# Fitting a Minibinder to a SleB Hydrolase Domain

The target was a cell wall hydrolase SleB domain-containing protein from Alphaproteobacteria, and the sequence studied may represent just one domain of it.

Target sequence: MNEAQLVLARTAYGEARGEGYAGMQAVANVVMRRATLGGWWGDSVISVCMKKAQFTAWNQNDPNAALIRTKEPNKGDALFDLAYEIAGLAIAGDLPDVTGGATHYYNPRIVTPTWISAFNETAVVGQHRFGVA

The starting binder was a 78-residue miniprotein with no reliably placed binding mode.

Starting sequence: NQYDQDVSDPDFRKYLIEVLKEVYAYAKKEYGLKFKVDYSSDKLIKGFQKLLKETGEGGADPNSKEFRKELQKVLKAQ

The two are predicted to dock like this:
């Protein structure tokens, strides 16, 4: 079992499973971009995904996050199987970037982020706006 | 909202303090923020919780000038 692939799959699943392949692809794109940039974000797929307060799946005090952290491929969850495939493509360098190089995203129906005035939108994927801030 | 929990819960409070320590350490090192931080302050913890609740799904970002401005307001109010 590829640990980085599993971690990335759980991250994308937790963030965007309700938006299907394209949503999970976009989250994986952001993770891979952040891993490339380093610094605050982290310098590997695992460290980026597990950075405190960045991605839902890794919140220690959230029971929904704890459930997501139990997901494995080929256990009857078709959306997770898709997330696992997406994560594999991302790590292999074979996942197209649909976000236009984004480092940030938000759903404007849910939240207005603190960084919104510095946000430059590069793509819309599902209900999420993707961009750089 | 993952940050919309009760700060009187010691596990959640501990989580918020850990996030704040990491965010402030980075902001101090990379951007020169200088505050005496009282991690026992209810005002600070509640203010930081509100800041996190208002942060987008991309999470806390101490590289963001706007995030740092809000963080400074929270630190000043402690």
């Amino acid at each position: 079992m590829n640990e980085a692939q599993l971690v990335l799959a759980r991250t994308a699943y937790g963030e965007a499973r309700g938006e299907g392949y394209a949503g999970m692809q976009a989250v994986a794109n952001v993770v891979m971009r952040r891993a490339t940039l380093g610094g605050w974000w982290g310098d590997s797929v695992i460290s980026v995904c597990m950075k405190k307060a960045q991605f839902t799946a890794w919140n220690q005090n959230d029971p929904n996050a704890a459930l997501i952290r139990t997901k494995e491929p080929n256990k009857g969850d078709a959306l997770f199987d898709l997330a696992y495939e997406i994560a594999g493509l991302a790590i292999a360098g074979d996942l197209p970037d649909v976000t236009g190089g984004a480092t940030h995203y938000y759903n404007p129906r849910i939240v207005t982020p603190t960084w919104i005035s510095a946000f430059n939108e590069t793509a819309v994927v599902g209900q999420h706006r993707f961009g750089v801030a | 909202n993952q940050y919309d929990q009760d700060v009187s819960d010691p596990d959640f409070r501990k989580y918020l303090i850990e996030v704040l320590k990491e965010v402030y350490a980075y902001a101090k090192k990379e951007y020169g923020l200088k505050f005496k931080v009282d991690y026992s302050s209810d005002k600070l913890i509640k203010g930081f919780q509100k800041l996190l609740k208002e942060t987008g799904e991309g999470g806390a970002d101490p590289n963001s000038k706007e995030f740092r401005k809000e963080l400074q307001k929270v630190l000043k109010a402690q």

The site examined consisted mostly of target loops, around residues 39–41, 51–61 and 107–115, together with nearby helix residues and strands bearing His104, Tyr105 and His128. Every structure described here was computed, and every gain, loss or tie was a computational estimate rather than a measurement.

All mutations were in the binder. Each round began from the best design so far, called the working design.

## Round 1

After Gln2Pro, Glu18Ala and Glu22Lys, the binder was predicted to bind more loosely. The proline entered the N-terminal loop, while the other mutations removed two negative charges from helix 1 and added a positive one. Neither parent nor variant docked convincingly, so contacts could not explain the decline. The starting sequence remained the working design.

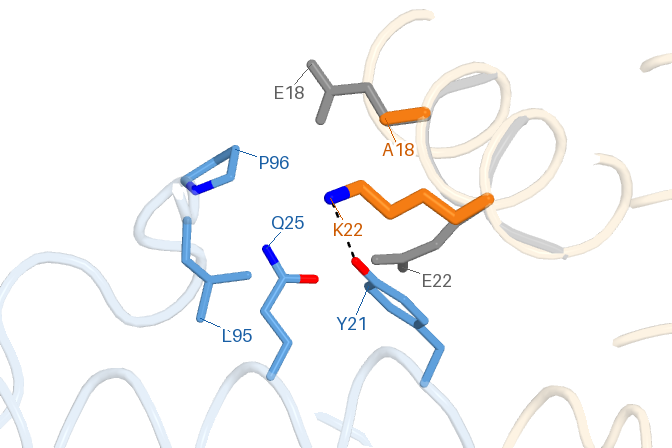
Binder Glu22Lys and Glu18Ala with target Tyr21, Gln25, Leu95 and Pro96, the old binder overlaid on the new pose (old side chains gray, new ones orange, target residues blue). Here and below, any dashes link polar atoms that lie close in one sampled model; the discussion ignores those that don't recur across predictions.

## Round 2

Carrying Tyr26Glu, Glu57Arg and Ala60Lys, the binder was predicted to bind worse than the working design. Helix 1 traded an aromatic ring for an acid, and the loop after helix 2 acquired two long, basic side chains. There was still no dependable pose to interpret, and the mutations were dropped.

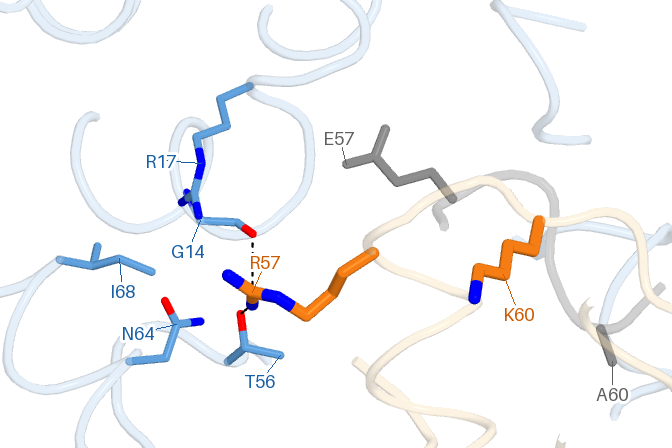
Binder Glu57Arg and Ala60Lys with target Gly14, Arg17, Thr56, Asn64 and Ile68, the old binder overlaid on the new pose.

## Round 3

When Gln2Lys, Phe12Leu and Val19Leu were introduced, predicted binding was weakened. These added a charge near the N-terminus and reshaped two hydrophobic side chains in helix 1. The binder's placement stayed uncertain, leaving the cause unknown, and the starting sequence was retained.

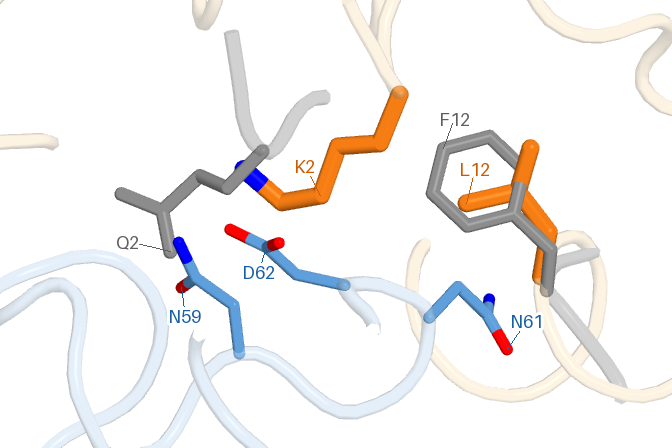
Binder Gln2Lys and Phe12Leu with target Asn59, Asn61 and Asp62, the old binder overlaid on the new pose.

## Round 4

The computed affinity of the Glu57Asn and Ala60Pro variant came out ahead of the working design. Both mutations lay in the loop after helix 2, and a well-defined complex now appeared. Binder Asn57 rested against target Tyr105 and hydrogen-bonded to the backbone of target Asn107. Binder Pro60 packed on target Ala53, with its backbone hydrogen-bonded to target Trp40 and Gln54.

Proline restricts backbone motion and may have held the loop in a suitable shape, while asparagine offered a short, neutral hydrogen-bonding group. Their contributions could not be separated, and both were carried forward.

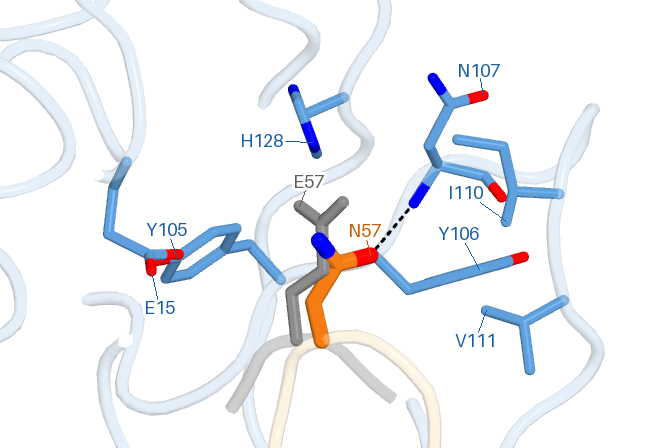
Binder Glu57Asn with target Glu15, Tyr105, Tyr106, Asn107, Ile110, Val111 and His128.

## Round 5

For the Val23Ala and Leu51Ser variant, modelled binding deteriorated sharply. Binder Val23 in helix 1 had packed against target Trp40, whereas Leu51 in helix 2 had only grazed target Thr114. With both side chains shortened, the defined pose vanished. Removing this much hydrophobic bulk may have harmed the interface, the binder's own core, or both. Neither mutation was kept.

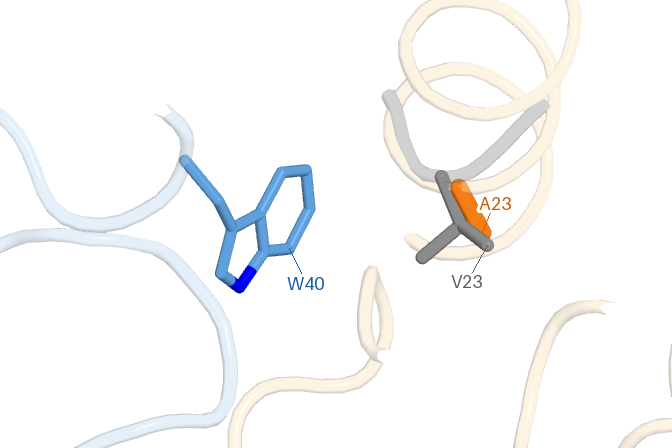
Binder Val23Ala with target Trp40, the variant overlaid on the earlier pose.

## Round 6

After Tyr3Phe, Leu51Ile and Glu54Thr, the binder was expected to bind more tightly. In the N-terminal loop, Phe3 still packed on target Ala53 but lacked the tyrosine's hydrogen bond to its backbone. In helix 2, Ile51 no longer made persistent contact, and Thr54 preserved a backbone-to-backbone hydrogen bond with target Thr114.

The new interactions arose elsewhere. Binder Glu22 formed a salt bridge with target Lys52, and the backbone of binder Gly58 bonded to target Arg34 and Gln54, although binder Asn57 lost its bond to target Asn107. This suggested that the interface had resettled as a whole. The variant became the working design.

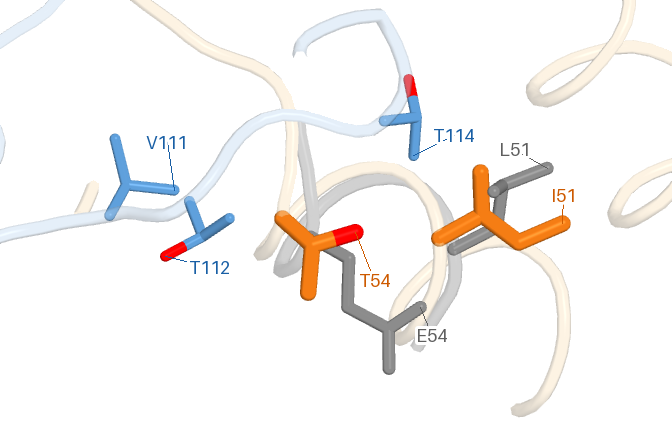
Binder Glu54Thr and Leu51Ile with target Val111, Thr112 and Thr114.

## Round 7

Carrying Val23Ile, Thr54Asn and Thr55Val, the binder was predicted to bind much like the working design. Ile23 covered target Trp40 as valine had. In helix 2, Asn54 kept the backbone bond to target Thr114, while position 55 shifted its glancing contacts from target Val111 and Pro113 to Pro113 and Thr114. Binder Asn57 regained its bond to target Asn107. These modest changes appeared to be tolerated but were not adopted.

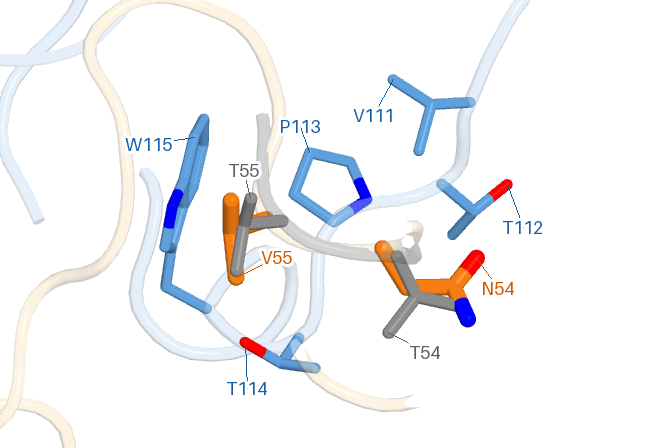
Binder Thr54Asn and Thr55Val with target Val111, Thr112, Pro113, Thr114 and Trp115.

## Round 8

When Phe3His and Glu18Ile were introduced, modelled binding was left essentially unchanged. His3 only brushed target Ala53, and Ile18 in helix 1 lay against target Lys52 as the glutamate had, plausibly using the lysine's hydrocarbon stem. Binder Tyr15 lost its bond to target Ala53 and its packing on Gln60, and binder Glu22 lost its salt bridge. The contacts did not explain why these losses cost so little. The working design stayed as it was.

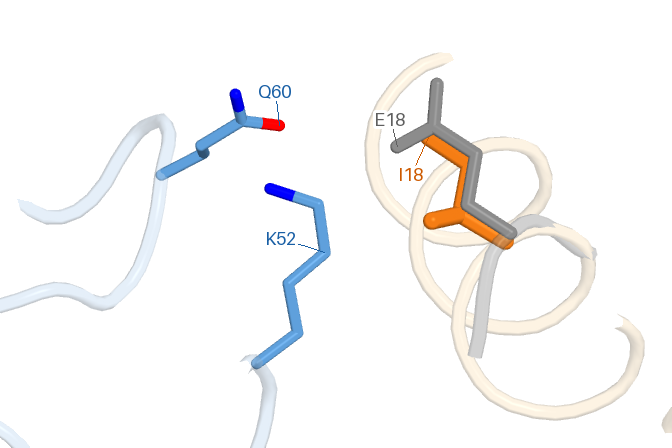
Binder Glu18Ile with target Lys52 and Gln60.

## Round 9

The predicted affinity of the Tyr15Asn and Thr54Tyr variant came out behind the working design. Tyr15 in helix 1 had packed on target Gln60 and bonded to the backbone of Ala53, but the smaller asparagine made only a hydrogen bond to target Lys52. That lysine switched its salt bridge from binder Glu22 to Glu18. Since Tyr54 retained the backbone bond to target Thr114, lost packing at position 15 was the likelier cause. Both mutations were discarded.

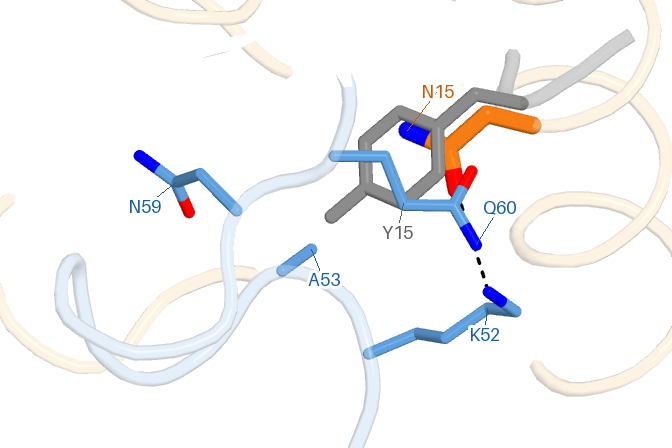
Binder Tyr15Asn with target Lys52, Ala53, Asn59 and Gln60.

## Round 10

For the Glu18Tyr, Glu22Lys and Asn57Leu variant, computed binding deteriorated severely, and no reliable pose remained. Both glutamates had contacted target Lys52, so a lysine at position 22 could have turned attraction into repulsion. Binder Asn57 had hydrogen-bonded to target Glu15 while packing on Tyr105 and pairing with its backbone, and a leucine side chain cannot form hydrogen bonds. Either change could have contributed, as could the bulky Tyr18. The variant was set aside.

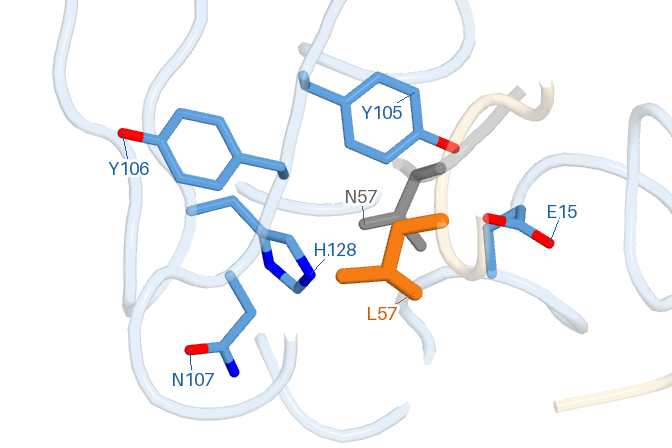
Binder Asn57Leu with target Glu15, Tyr105, Tyr106, Asn107 and His128, the variant overlaid on the earlier pose.

## Round 11

After Phe3Lys, Tyr15Lys and Tyr26Phe, the binder was predicted to bind far more loosely and could no longer be placed with confidence. Binder Phe3 and Tyr15 had both contacted target Ala53, so two rings gave way to positive charges near target Lys52. That seemed more disruptive than removing the hydroxyl from Tyr26, which had rested on target Trp40, though none of the mutations was tested alone. None was retained.

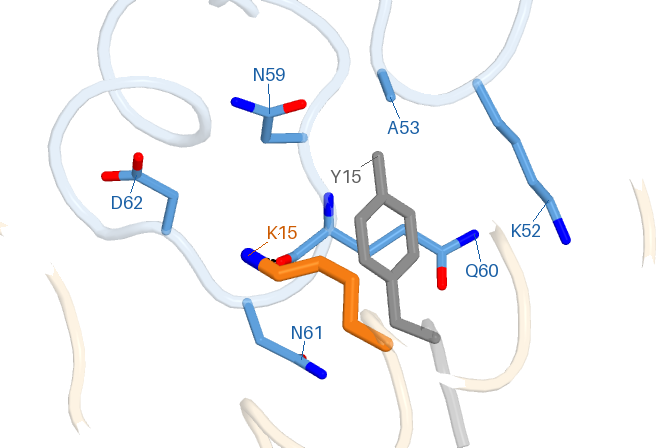
Binder Tyr15Lys with target Lys52, Ala53, Asn59, Gln60, Asn61 and Asp62.

## Round 12

Carrying Tyr15Asn and Glu22Arg, the binder was predicted to bind much worse than the working design. The pose that had supported Tyr15's contacts and Glu22's salt bridge dissolved. Asn15 had been compatible with a defined complex in round 9, so the arginine plausibly added to the damage by presenting a like charge to target Lys52. The pair was rejected.

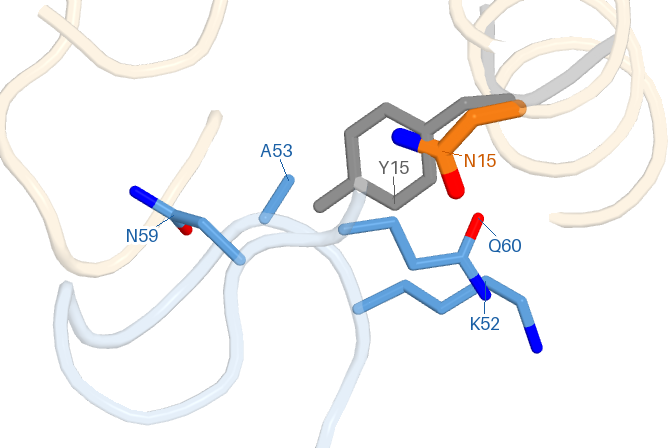
Binder Tyr15Asn with target Lys52, Ala53, Asn59 and Gln60, the variant overlaid on the earlier pose.

## Round 13

When Glu18Gln and Glu66Lys were introduced, computed binding was weakened. Gln18 still packed on target Lys52. In helix 3, the glutamate had skimmed target Thr114 and Ser117, whereas Lys66 settled against Thr114, and nearby binder Ser64 gained packing on target Trp115. However, binder Asn57 and Gly58 lost their backbone bonds to target Tyr105 and Arg34, respectively. Disturbing this loop may have outweighed the added packing, and the mutations were not kept.

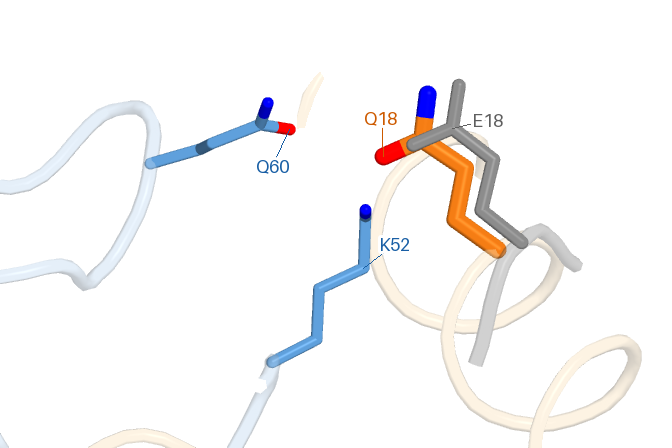
Binder Glu18Gln with target Lys52 and Gln60.

## Round 14

The modelled affinity of the Tyr15Asn and Val23Ala variant came out behind the working design. Both smaller side chains lost their grip: Asn15 merely grazed target Lys52, Gln60 and Asn61, and Ala23 scarcely reached target Trp40. Binder Glu22 moved against Trp40 and paired with target Lys51, leaving Lys52 to binder Glu18. The rearranged salt bridges apparently could not replace the missing packing, and the working design stood.

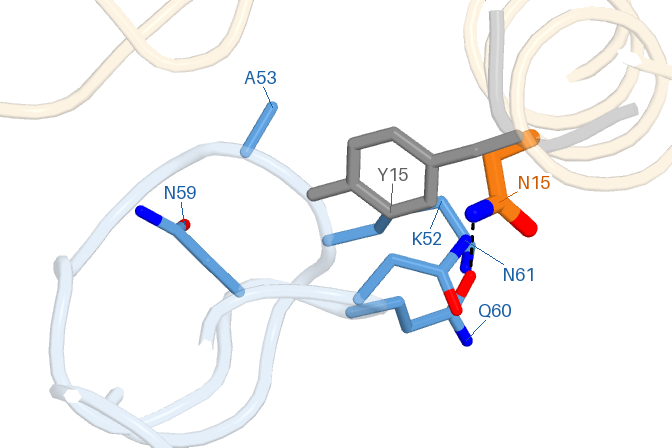
Binder Tyr15Asn with target Lys52, Ala53, Asn59, Gln60 and Asn61.

## Round 15

For the Gln2Met, Asp9Ser and Tyr15Lys variant, predicted binding deteriorated, and the pose became uncertain. Binder Gln2 had packed on target Asn59 and hydrogen-bonded to it, a polar role that methionine fills poorly. Asp9, also in the N-terminal loop, had made no lasting contact. As in round 11, lysine at position 15 may have been unfavorable beside target Lys52. All three mutations were dropped.

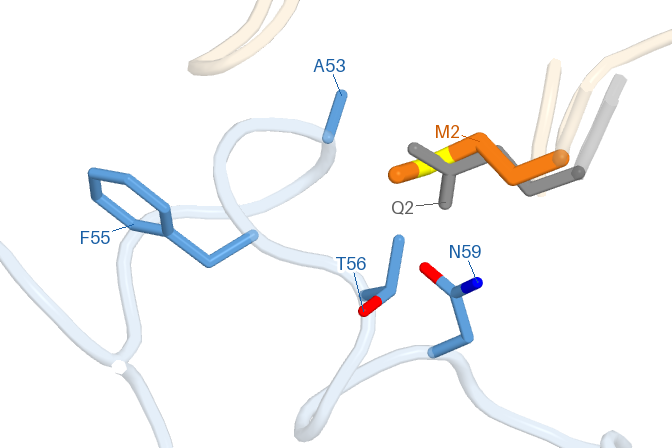
Binder Gln2Met with target Ala53, Phe55, Thr56 and Asn59.

## Round 16

After Tyr26Trp and Ser64Asn, the binder was expected to bind more tightly. The larger ring in helix 1 kept its contact with target Trp40 and extended onto Gly39, whose lack of a side chain allows close approach. In the loop before helix 3, binder Ser64 had only brushed target Thr114 and Trp115, but Asn64 packed against Trp115. Binder Tyr15 also gained packing on target Lys52. Fuller coverage around the two target tryptophans was a plausible explanation, and both mutations entered the working design.

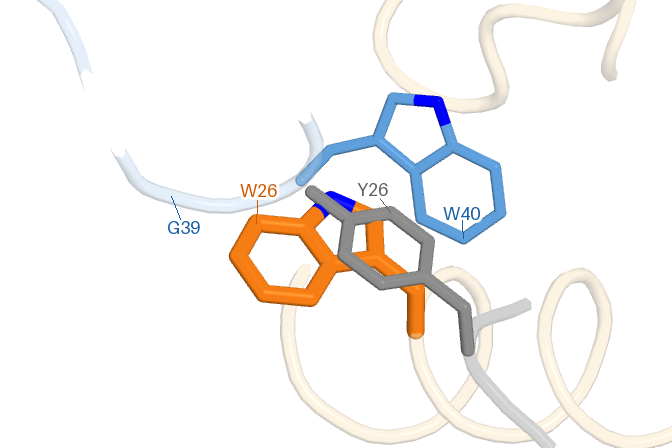
Binder Tyr26Trp with target Gly39 and Trp40.

## Round 17

Carrying Val19Ala and Thr54Lys, the binder was predicted to bind better than the working design. Ala19 in helix 1 touched target Lys52 and Ala53 more lightly than valine had, but neighboring binder Tyr15 gained packing on target Ala53 and Asn59. Lys54 maintained the backbone bond to target Thr114. Binder Glu18 took over the Lys52 salt bridge from Glu22, and binder Gln2 stopped packing on target Asn59.

The smaller residue may have let helix 1 seat differently, although the contacts did not settle which mutation helped. Both were carried forward.

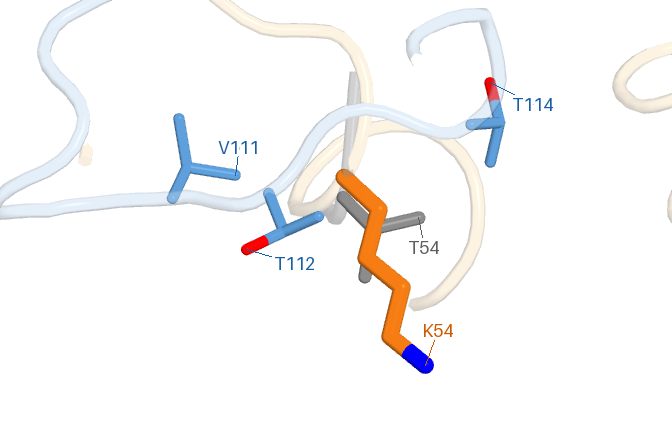
Binder Thr54Lys with target Val111, Thr112 and Thr114.

## Round 18

When Asn1Gln, Tyr15Leu and Trp26Tyr were introduced, predicted binding was improved. The terminal Gln1 grazed target Ile110, where asparagine had made no stable contact. Leu15 gave up the tyrosine's packing and hydrogen bond at target Ala53, but packed on Lys52, Asn59 and Gln60. The restored Tyr26 kept target Trp40 and released Gly39.

Elsewhere, binder Gln5 packed on and bonded to target Asn61, and binder Asp11 met target Gln60, while binder Gly59 lost a backbone bond to target Gln54. A compact hydrophobic residue at position 15 may have let this end of the binder approach the target loop more closely. All three mutations were kept.

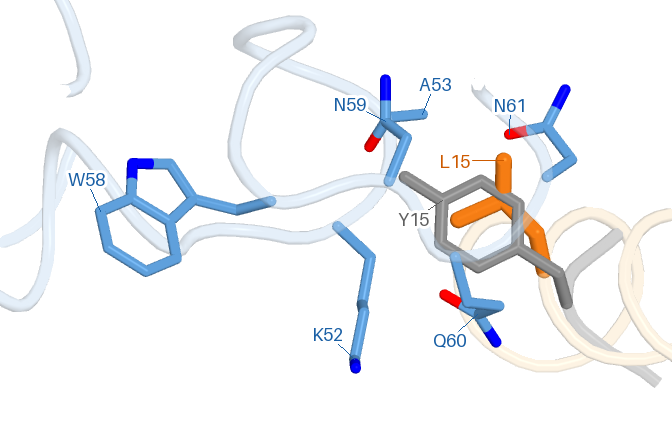
Binder Tyr15Leu with target Lys52, Ala53, Trp58, Asn59, Gln60 and Asn61.

## The final design

The round 18 variant was the best overall, with a confidently modelled interface and far better predicted binding than the start. Its net mutations were Asn1Gln, Tyr3Phe, Tyr15Leu, Val19Ala, Leu51Ile, Glu54Lys, Glu57Asn, Ala60Pro and Ser64Asn.

Final sequence: QQFDQDVSDPDFRKLLIEALKEVYAYAKKEYGLKFKVDYSSDKLIKGFQKILKKTGNGGPDPNNKEFRKELQKVLKAQ

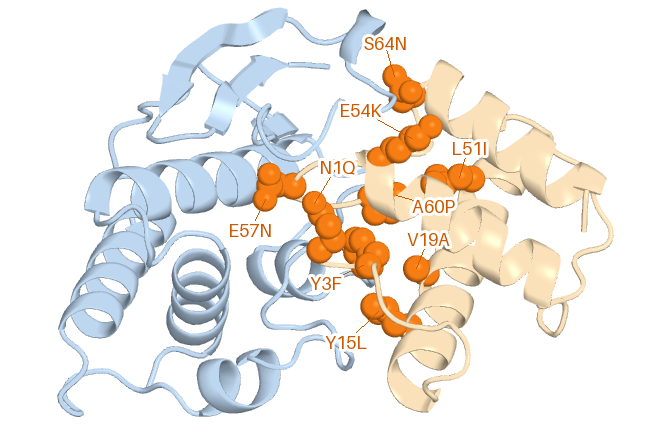
The final complex, with the target pale blue, the binder pale orange and side chains that differ from the start shown as orange spheres.

## What the target wanted from a binder

The predictions favored a closely fitted loop at binder positions 57–64. Asn57 engaged target Tyr105 and His128, Gly58 bonded to Arg34, and Pro60 contacted Trp40, Ala53 and Gln54. Binder Asp61 met target Trp41 and His104, Pro62 packed on Trp40, and Asn64 lay against Trp115. Just before this loop, position 54 bonded to target Thr114 through its backbone with every side chain modelled there.

On helix 1, they favored valine or isoleucine at 23 and an aromatic ring at 26 to cover target Trp40. Around target Lys52, the best combination was leucine at 15, a small alanine at 19 and glutamates at 18 and 22, although no particular salt bridge was indispensable. Near the N-terminus, binder Phe3 rested on target Ala53 and Gln5 hydrogen-bonded to target Asn61.

The predictions disfavored variants with a positive charge at 22, lysine or asparagine at 15, alanine at 23, or leucine at 57. Because mutations always came in groups, these preferences remained inferences about combinations rather than proven effects of single residues.